Q: Which surface of the target does this minibinder cover?

A: It covers a largely nonpolar patch on a cutinase from Pezizomycotina, formed by a short helical stretch and a neighboring loop. All structures here are modeled, and the effects on binding are estimates that no experiment has tested.

Q: Here is the target sequence: MKLAIIFPLFIASTLAAPTPQGLFSGLGALFGVRGGAAGGATRNDIQDGKCAPTTIVYARGTSEPGNVGAIAGPPFFTALQAIMGNNIAVQGVNSYPADVAGFIAGGSNTGAKFMADIVQQAVTSCNSTKIVMAGYSQGAQVVHKAAAQLSTTAQSKVMAIVTFGDPDNGQAFPGVLNGREKSICRNGDLICKGLAIVQAAHLQYGQDAQAAAQFVQAQMATA

And here is the starting binder: MSKTLQEKIEEMIKLFVEFVEENKDKITPEVLEKMIEILALFIAAAIDYYLKNGMSEETFNNFKKKLKKTLQYLVDNPEMKDVKLALV

Modelled complex:
Amino acid sequence: MKLAIIFPLFIASTLAAPTPQGLFSGLGALFGVRGGAAGGATRNDIQDGKCAPTTIVYARGTSEPGNVGAIAGPPFFTALQAIMGNNIAVQGVNSYPADVAGFIAGGSNTGAKFMADIVQQAVTSCNSTKIVMAGYSQGAQVVHKAAAQLSTTAQSKVMAIVTFGDPDNGQAFPGVLNGREKSICRNGDLICKGLAIVQAAHLQYGQDAQAAAQFVQAQMATA
Amino acid sequence: MSKTLQEKIEEMIKLFVEFVEENKDKITPEVLEKMIEILALFIAAAIDYYLKNGMSEETFNNFKKKLKKTLQYLVDNPEMKDVKLALV
């Protein structure tokens, strides 16, 4: 009884403490984010007019630099290039703040709209391209939301979906996309259970780049 | 028509207090400390999201579901070490 009364007042006092804005900035360093210094954290091949037989549209994780980040995207693209050569184009998701609030809210709506729009642009601007949609962490939530916005025609061009550390792991994709996904969730990654808790496993998806690329190669062979 | 930011914050606090009362026999001071950190994260994220985007009732319901699910996991796993919140 007394604890329940005092407890709400204690929580109200903690709410008046300095905001987590400084805490959020410090955790960017924990995830290995270096203020855009990674150099390879931004890819805009489709917006720059580059076409290839395979187009990768990729959404980064929360607080990652650029539009493709560092943890899962670049290792995945390197593995794809090793298998497919110069036959890939890579486009990161822009209009996407990749913030913590967006993650908790189920993924960025503006990021998802950008992803869906750029998939459509690739399909109309790059004759015969096949699309791979991919995302890490909140970026995987963005993939789910973007997939739900695609017409059946655009869906038919998406041959593979790859997610790393997906908070929506187990959620079906719409239409013909269902069954074209590989959801990569490491043992011990609580984000994959829909929790707001990051464990070391959530930061290790660069190690799954080869398996992800092999899945994409297999999906492209069935086209 | 939708709930104000103040009302949304009050609902999250109420959800937390009710959860603690329902599970008080399983909650050590150590687990409660982690649960308070989770609540603080969710309130900060809700304020930030609301101010930038507004917040539909569907989005707020997703906030509440994720909060409760995360709190339940902490209660069910009291030996978990080095809890890192989904922070940035």
């Amino acid at each position: 009884m007394k604890l329940a009364i005092i407890f709400p007042l204690f929580i109200a006092s903690t709410l008046a403490a300095p905001t987590p804005q400084g805490l959020f900035s410090g955790l960017g360093a924990l995830f290995g984010v270096r203020g855009g210094a990674a150099g390879g954290a931004t890819r805009n091949d489709i917006q720059d007019g580059k076409c290839a037989p395979t187009t990768i549209v990729y959404a980064r994780g929360t607080s990652e630099p650029g539009n493709v980040g560092a943890i899962a995207g670049p290792p995945f693209f390197t593995a794809l290039q090793a298998i497919m050569g110069n036959n890939i184009a890579v486009q990161g998701v822009n209009s996407y703040p990749a913030d913590v609030a967006g993650f908790i809210a189920g993924g960025s709506n503006t990021g998802a709209k950008f992803m869906a729009d750029i998939v459509q642009q690739a399909v109309t601007s790059c004759n015969s391209t096949k699309i791979v949609m991919a995302g890490y962490s909140q970026g995987a939530q963005v993939v789910h939301k973007a997939a739900a916005q695609l017409s059946t025609t655009a869906q038919s061009k998406v041959m593979a979906i790859v997610t790393f550390g997906d908070p929506d792991n187990g959620q079906a994709f719409p239409g013909v996309l269902n069954g074209r996904e590989k959801s990569i969730c490491r043992n011990g990654d609580l984000i994959c259970k829909g929790l707001a808790i990051v464990q070391a496993a959530h930061l290790q998806y660069g190690q799954d780049a080869q398996a992800a690329a092999q899945f994409v190669q297999a999906q492209m062979a069935t086209a | 028509m939708s709930k104000t930011l103040q009302e949304k914050i009050e609902e999250m606090i109420k959800l937390f207090v009710e959860f603690v009362e329902e599970n008080k026999d399983k909650i050590t001071p150590e687990v409660l400390e982690k649960m308070i950190e989770i609540l603080a994260l969710f309130i900060a994220a809700a304020i930030d999201y609301y101010l930038k985007n507004g917040m539909s009732e569907e989005t707020f319901n997703n906030f509440k579901k994720k909060l409760k699910k995360t709190l339940q996991y902490l209660v069910d796993n009291p030996e978990m070490k080095d809890v890192k919140l989904a922070l940035v």

How do they fit together?

A: The binder's second helix lies against target Ala101, Ile104 and Ala105. Its third helix extends to target Leu195 and Ile197, and its tail forms backbone hydrogen bonds with target Ala196 and Val198. Each trial alters the working design, the best binder so far.

Q: What happens with methionine in place of both Phe63 and Tyr73?

A: In the third helix, Phe63 rests on target Ile104 and Ala105, and Tyr73 on target Leu190 and Leu195. Predicted affinity decreases, so the pair is dropped. No reliable pose emerges. Flexible methionines may cover these patches less well than rings, though either substitution could be responsible.

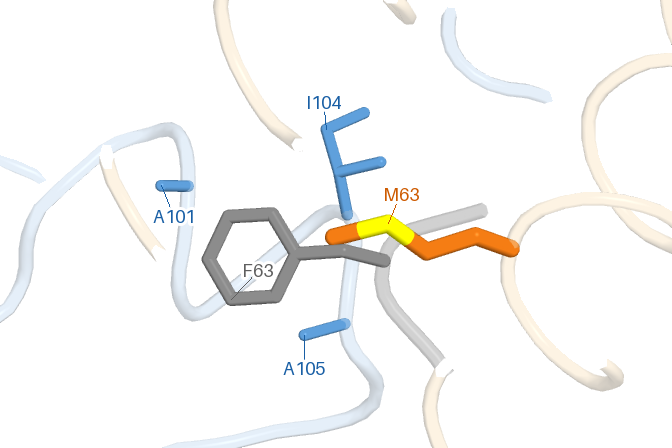
Methionine in place of Phe63 near target Ile104 and Ala105, with the old side chain gray, the new one orange and target residues blue. These views use one predicted model apiece and draw its polar contacts as dashes; only those that persist from model to model count as bonds in the text.

Q: And methionine in place of Val88?

A: This tail residue grazes target Thr62 and Ser63. Computed binding is about the same, and valine stays. Methionine finds no lasting target contact.

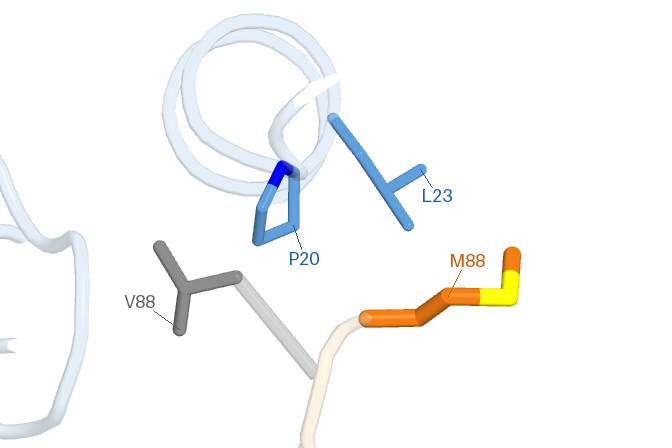
Methionine in place of Val88 near target Pro20 and Leu23, with the old binder overlaid on the new pose.

Q: What about leucine in place of Lys66 and lysine in place of Leu87?

A: Third-helix Lys66 touches target Ile104 and hydrogen-bonds to the Gly194 backbone, while tail Leu87 brushes target Val100. The pair scores level with the working design and is set aside. In a shifted pose, leucine meets target Ile104, Leu195 and Ala196, and lysine makes a backbone hydrogen bond with target Ser63.

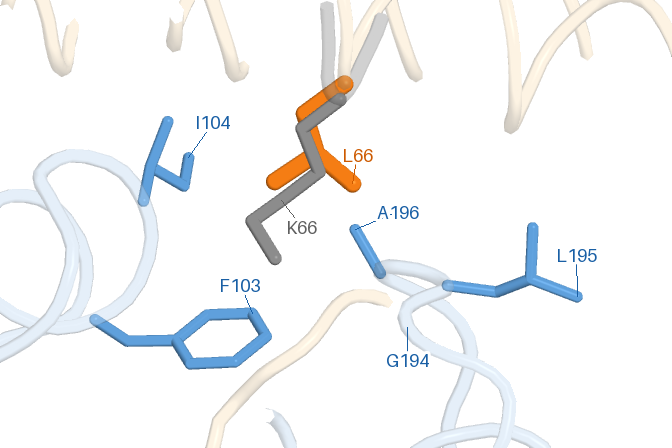
Leucine in place of Lys66 near target Ile104, Leu195 and Ala196.

Q: Leucine in place of Val17?

A: Val17, in the first helix, has no stable target contact. Predicted affinity holds steady, so valine remains. The pose moves, but leucine finds no partner either.

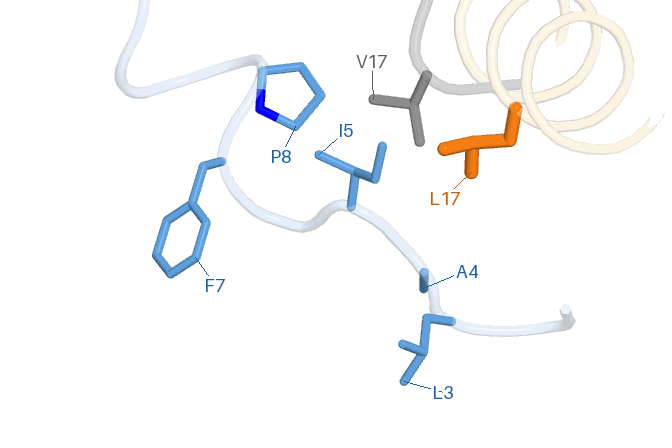
Leucine in place of Val17, shown with target Leu3, Ile5 and Phe7.

Q: How about lysine in place of both Val17 and Ile36, with alanine in place of Val88?

A: Only Val88 reaches the target, lightly, at Thr62 and Ser63. The calculation shows no real preference, and none is kept. The binder repositions, with second-helix Lys36 skimming target Phe10 and Ala88 bonding backbone to backbone with target Thr62.

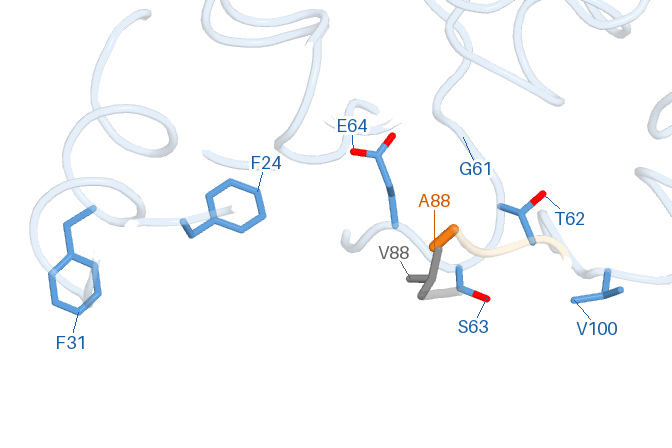
Alanine in place of Val88 near target Thr62 and Ser63.

Q: Methionine in place of Val20, valine in place of Glu21 and phenylalanine in place of Leu41?

A: The two first-helix residues lack steady target contacts, while second-helix Leu41 leans on target Ile104. Computed binding hardly moves, so the working design stands. Phenylalanine also reaches target Val100 and binder Asn62 bonds to the target's Ala105 backbone, but binder Lys69 leaves target Leu195, perhaps offsetting those gains.

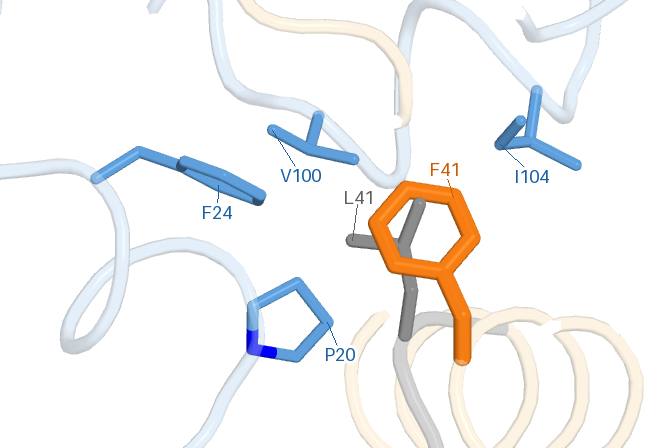
Phenylalanine in place of Leu41 near target Val100 and Ile104.

Q: What does leucine in place of Met80 do?

A: Met80, in the loop after the third helix, only skims target Leu190, Ile197 and Gln199. Predicted affinity increases, and leucine enters the working design. It settles against target Leu190 and Ile197, suggesting that its branched shape fits this nonpolar spot better.

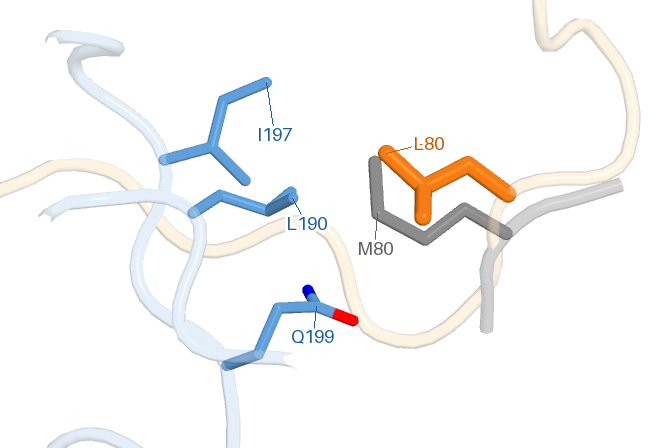
Leucine in place of Met80 near target Leu190, Ile197 and Gln199.

Q: And tryptophan in place of both Ala45 and Leu74, with valine in place of Tyr73?

A: Second-helix Ala45 sits against target Ala101. In the third helix, Tyr73 covers target Leu190 and Leu195, and Leu74 meets target Ile197. The set is strongly disfavored by the calculation and discarded. No dependable pose results. The tryptophans may crowd the interface while valine leaves a gap, but their effects cannot be separated.

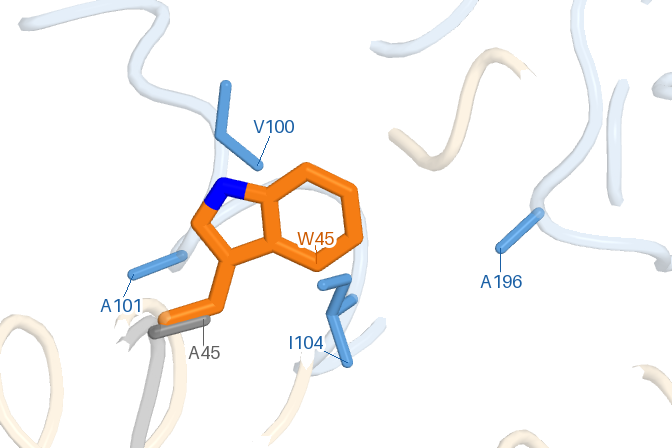
Tryptophan in place of Ala45, overlaid on the earlier pose near target Val100, Ala101 and Ile104.

Q: Arginine in place of Val20 and glutamate in place of Asp48?

A: Val20 has no regular partner, and second-helix Asp48 touches target Ala101 close to the negative Asp99. Predicted affinity is essentially unchanged, so neither is adopted. Glutamate preserves both the contact and the likely charge repulsion.

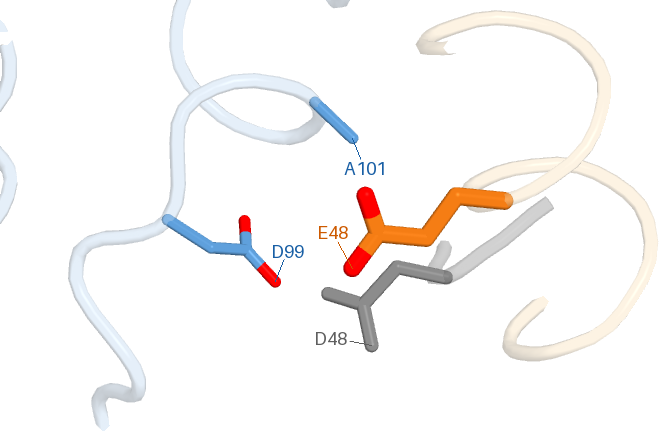
Glutamate in place of Asp48 near target Asp99 and Ala101.

Q: What about aspartate in place of Leu80?

A: Leu80 lies on target Leu190 and Ile197. Computed binding goes down, and leucine is retained. The pose becomes uncertain, plausibly because a charged group is costly to bury against hydrocarbon side chains.

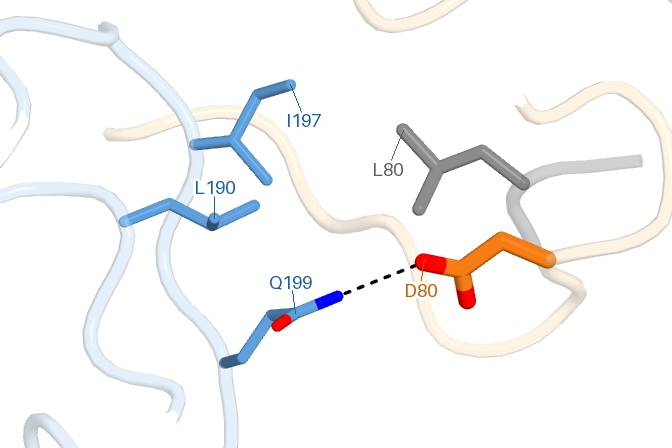
Aspartate in place of Leu80 near target Leu190 and Ile197.

Q: Valine in place of Lys66 and phenylalanine in place of Leu85?

A: Lys66 contacts target Ile104 and the Gly194 backbone, and tail Leu85 grazes target Ala196 and Val198. This pair scores above the working design and is carried forward. Phenylalanine presses on target Ile197, while valine makes only light contacts. Binder Asn62 gains a hydrogen bond to the backbone of target Ile104, which binder Leu41 no longer touches. The ring's packing may help, though neither substitution is tested alone.

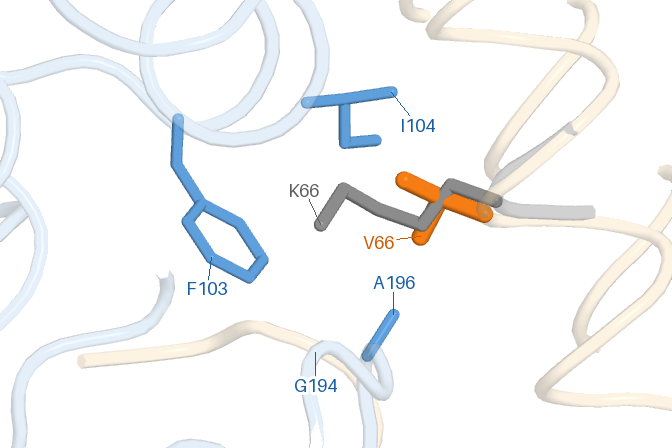
Valine in place of Lys66 near target Ile104, Gly194 and Ala196.

Q: How do methionine in place of Ala45 and phenylalanine in place of Thr59 fare?

A: Ala45 faces target Ala101, and third-helix Thr59 faces target Ala105. Predicted affinity decreases sharply, and both are rejected. There is no trustworthy pose, possibly because the helices approach these alanines too closely to admit so much bulk.

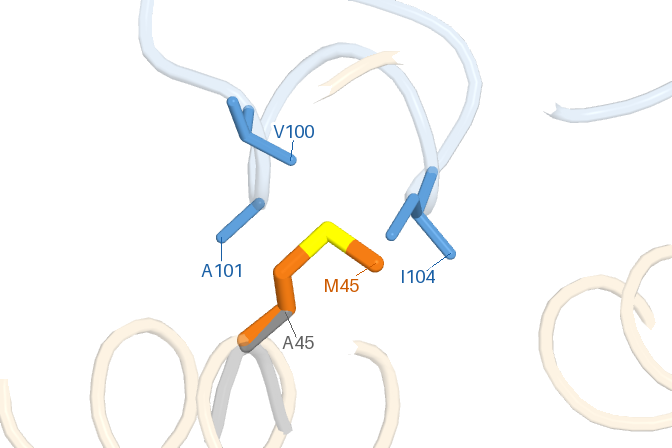
Methionine in place of Ala45, overlaid on the earlier pose near target Ala101 and Ile104.

Q: Isoleucine in place of Phe42 and glutamine in place of Leu87?

A: Second-helix Phe42 rests on target Ile104 and Ala196, while Leu87 brushes target Thr62, Ser63 and Val198. The pair is computed to be favorable and joins the working design. Both new residues make only glancing contacts. Elsewhere, binder Tyr49 meets target Gly102 and binder Asn62 moves its hydrogen bond to target Ala105, but binder Lys52 and Lys69 lose their bonds to target Asp99 and Lys193. This mixed exchange offers no clear explanation.

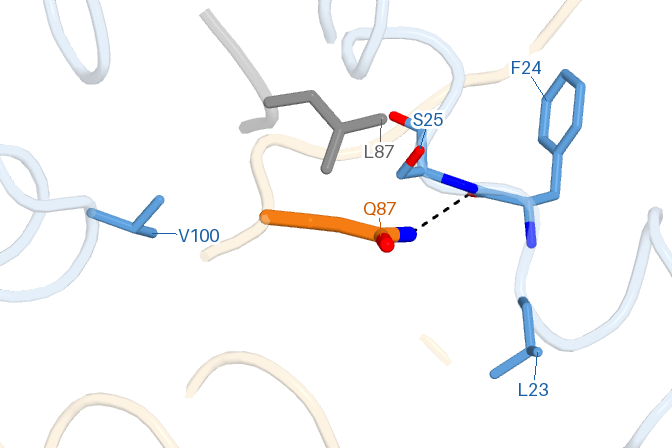
Glutamine in place of Leu87 near target Phe24 and Val100, with the old binder overlaid on the new pose.

Q: And asparagine in place of Ala45 with arginine in place of Lys69?

A: Ala45 touches target Ala101, and third-helix Lys69 skims target Lys193, Gly194 and Leu195. The result scores below the working design and is dropped. Asparagine hydrogen-bonds to the target's Ala101 backbone, but the pose shifts and binder Leu74, Leu80 and Phe85 all lose their packing against target Ile197. That loss may outweigh the new bond.

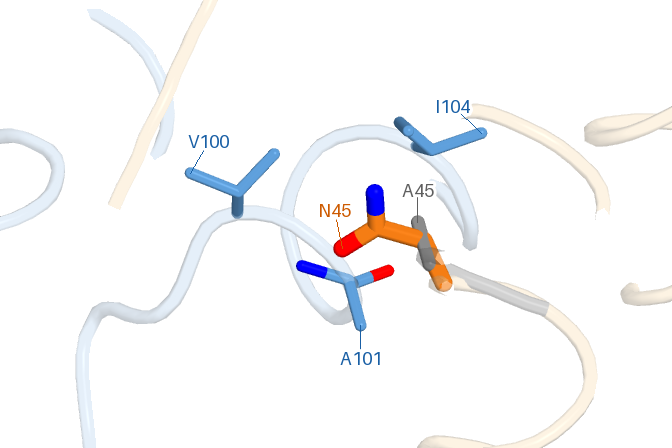
Asparagine in place of Ala45 near target Val100, Ala101 and Ile104.

Q: What about leucine in place of both Lys8 and Ile38, with arginine in place of Lys69?

A: First-helix Lys8 has no steady partner, second-helix Ile38 grazes target Ala196, and Lys69 skims target Lys193 through Leu195. Computed binding goes up, so all three are kept. Their own contacts stay as they were, leaving the cause unclear. Binder Lys52 regains its salt bridge with target Asp99, while binder Leu80 loosens from target Ile197.

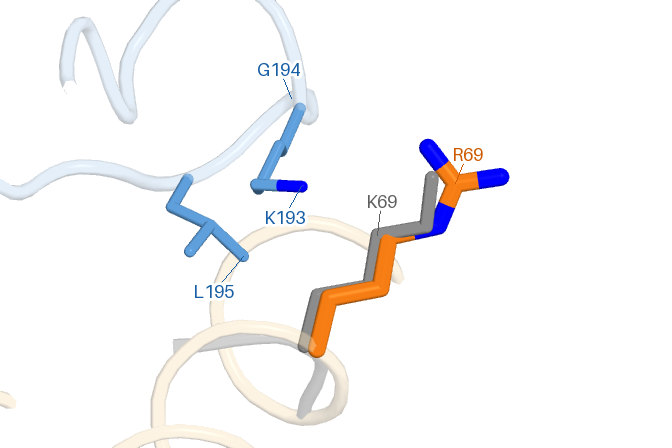
Arginine in place of Lys69 near target Lys193, Gly194 and Leu195.

Q: Phenylalanine in place of Leu74?

A: Leu74 now touches target Ile197 only lightly. The substitution is computed to be unfavorable, and leucine stays. The ring does lie against that isoleucine, so the contacts do not explain the decline.

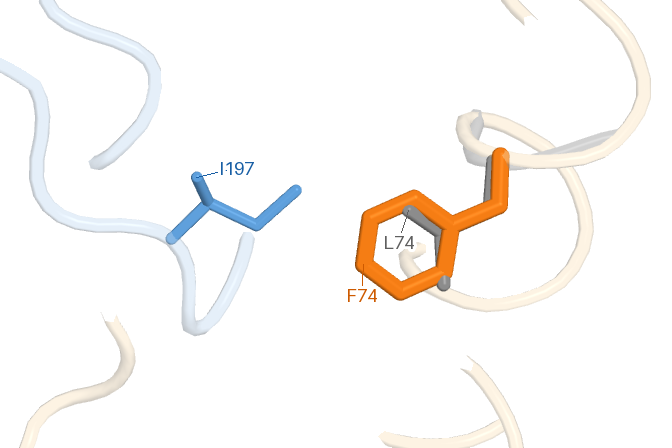
Phenylalanine in place of Leu74 beside target Ile197.

Q: What does asparagine in place of Ala45 do alone?

A: Ala45 still sits on target Ala101. Predicted affinity barely changes, so alanine remains. Asparagine bonds to the target's Ala101 backbone and also reaches Val100 and Ile104. However, binder Asp48 leaves target Ala101 and binder Lys52 loses its salt bridge, which may cancel the benefit.

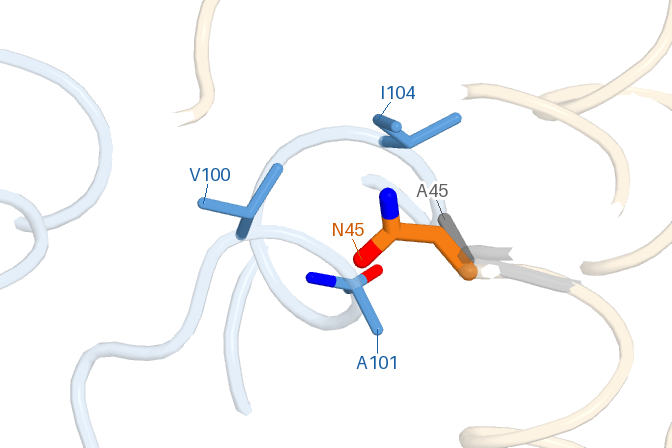
Asparagine in place of Ala45, shown with target Val100, Ala101 and Ile104.

Q: Lysine in place of Gln6 and leucine in place of Ala46?

A: These residues, in the first and second helices, have no lasting target contacts. The pair is favored by the calculation and adopted. Neither replacement engages the target, so any benefit is presumably indirect, perhaps through the binder's own fold.

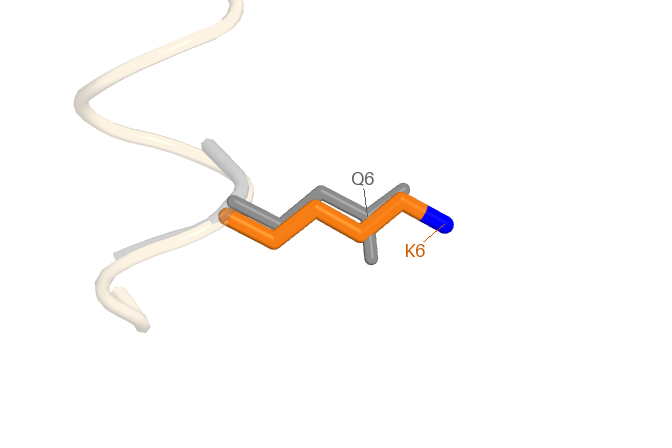
Lysine in place of Gln6, with no target residue close enough to draw.

Q: Which design is best overall?

A: The working design now scores far above the start, with a confidently predicted interface. Its sequence is: MSKTLKELIEEMIKLFVEFVEENKDKITPEVLEKMIELLALIIAALIDYYLKNGMSEETFNNFKKVLKRTLQYLVDNPELKDVKFAQV

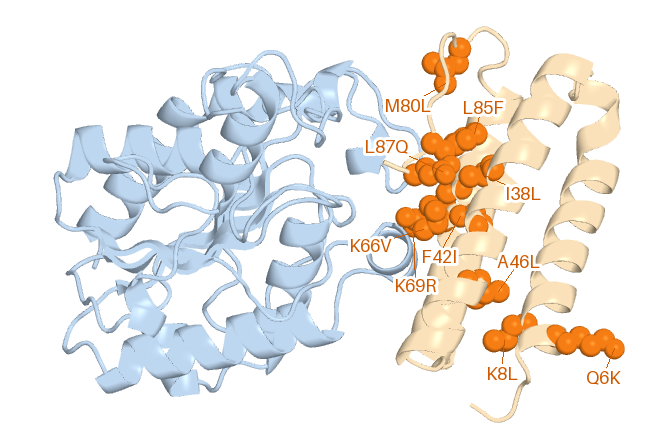
The final complex, with the target pale blue, the binder pale orange and side chains that differ from the start as orange spheres.

Q: What does this target want from a binder?

A: The predictions favor closely fitted nonpolar packing on two patches. Binder Ile42, Ala45, Tyr49, Thr59, Phe63 and Val66 cover the target helix around Ala101, Ile104 and Ala105. Binder Tyr73, Leu74, Leu80 and Phe85 cover target Leu190, Leu195 and Ile197, with leucine at 80 having the clearest individual support.

Polar anchors complete the modeled interface. Binder Lys52 pairs with target Asp99, binder Asn62 and Thr70 hydrogen-bond to the target backbone, and the backbones of binder Lys84 and Ala86 pair with target Val198 and Ala196.

The predictions argue against a negative charge at binder position 80 or phenylalanine at 74. Less certainly, because those substitutions come in groups, they favor keeping 45 and 59 small and 63 and 73 aromatic. They give little reason to add a contact at the expense of the packing around target Ile197.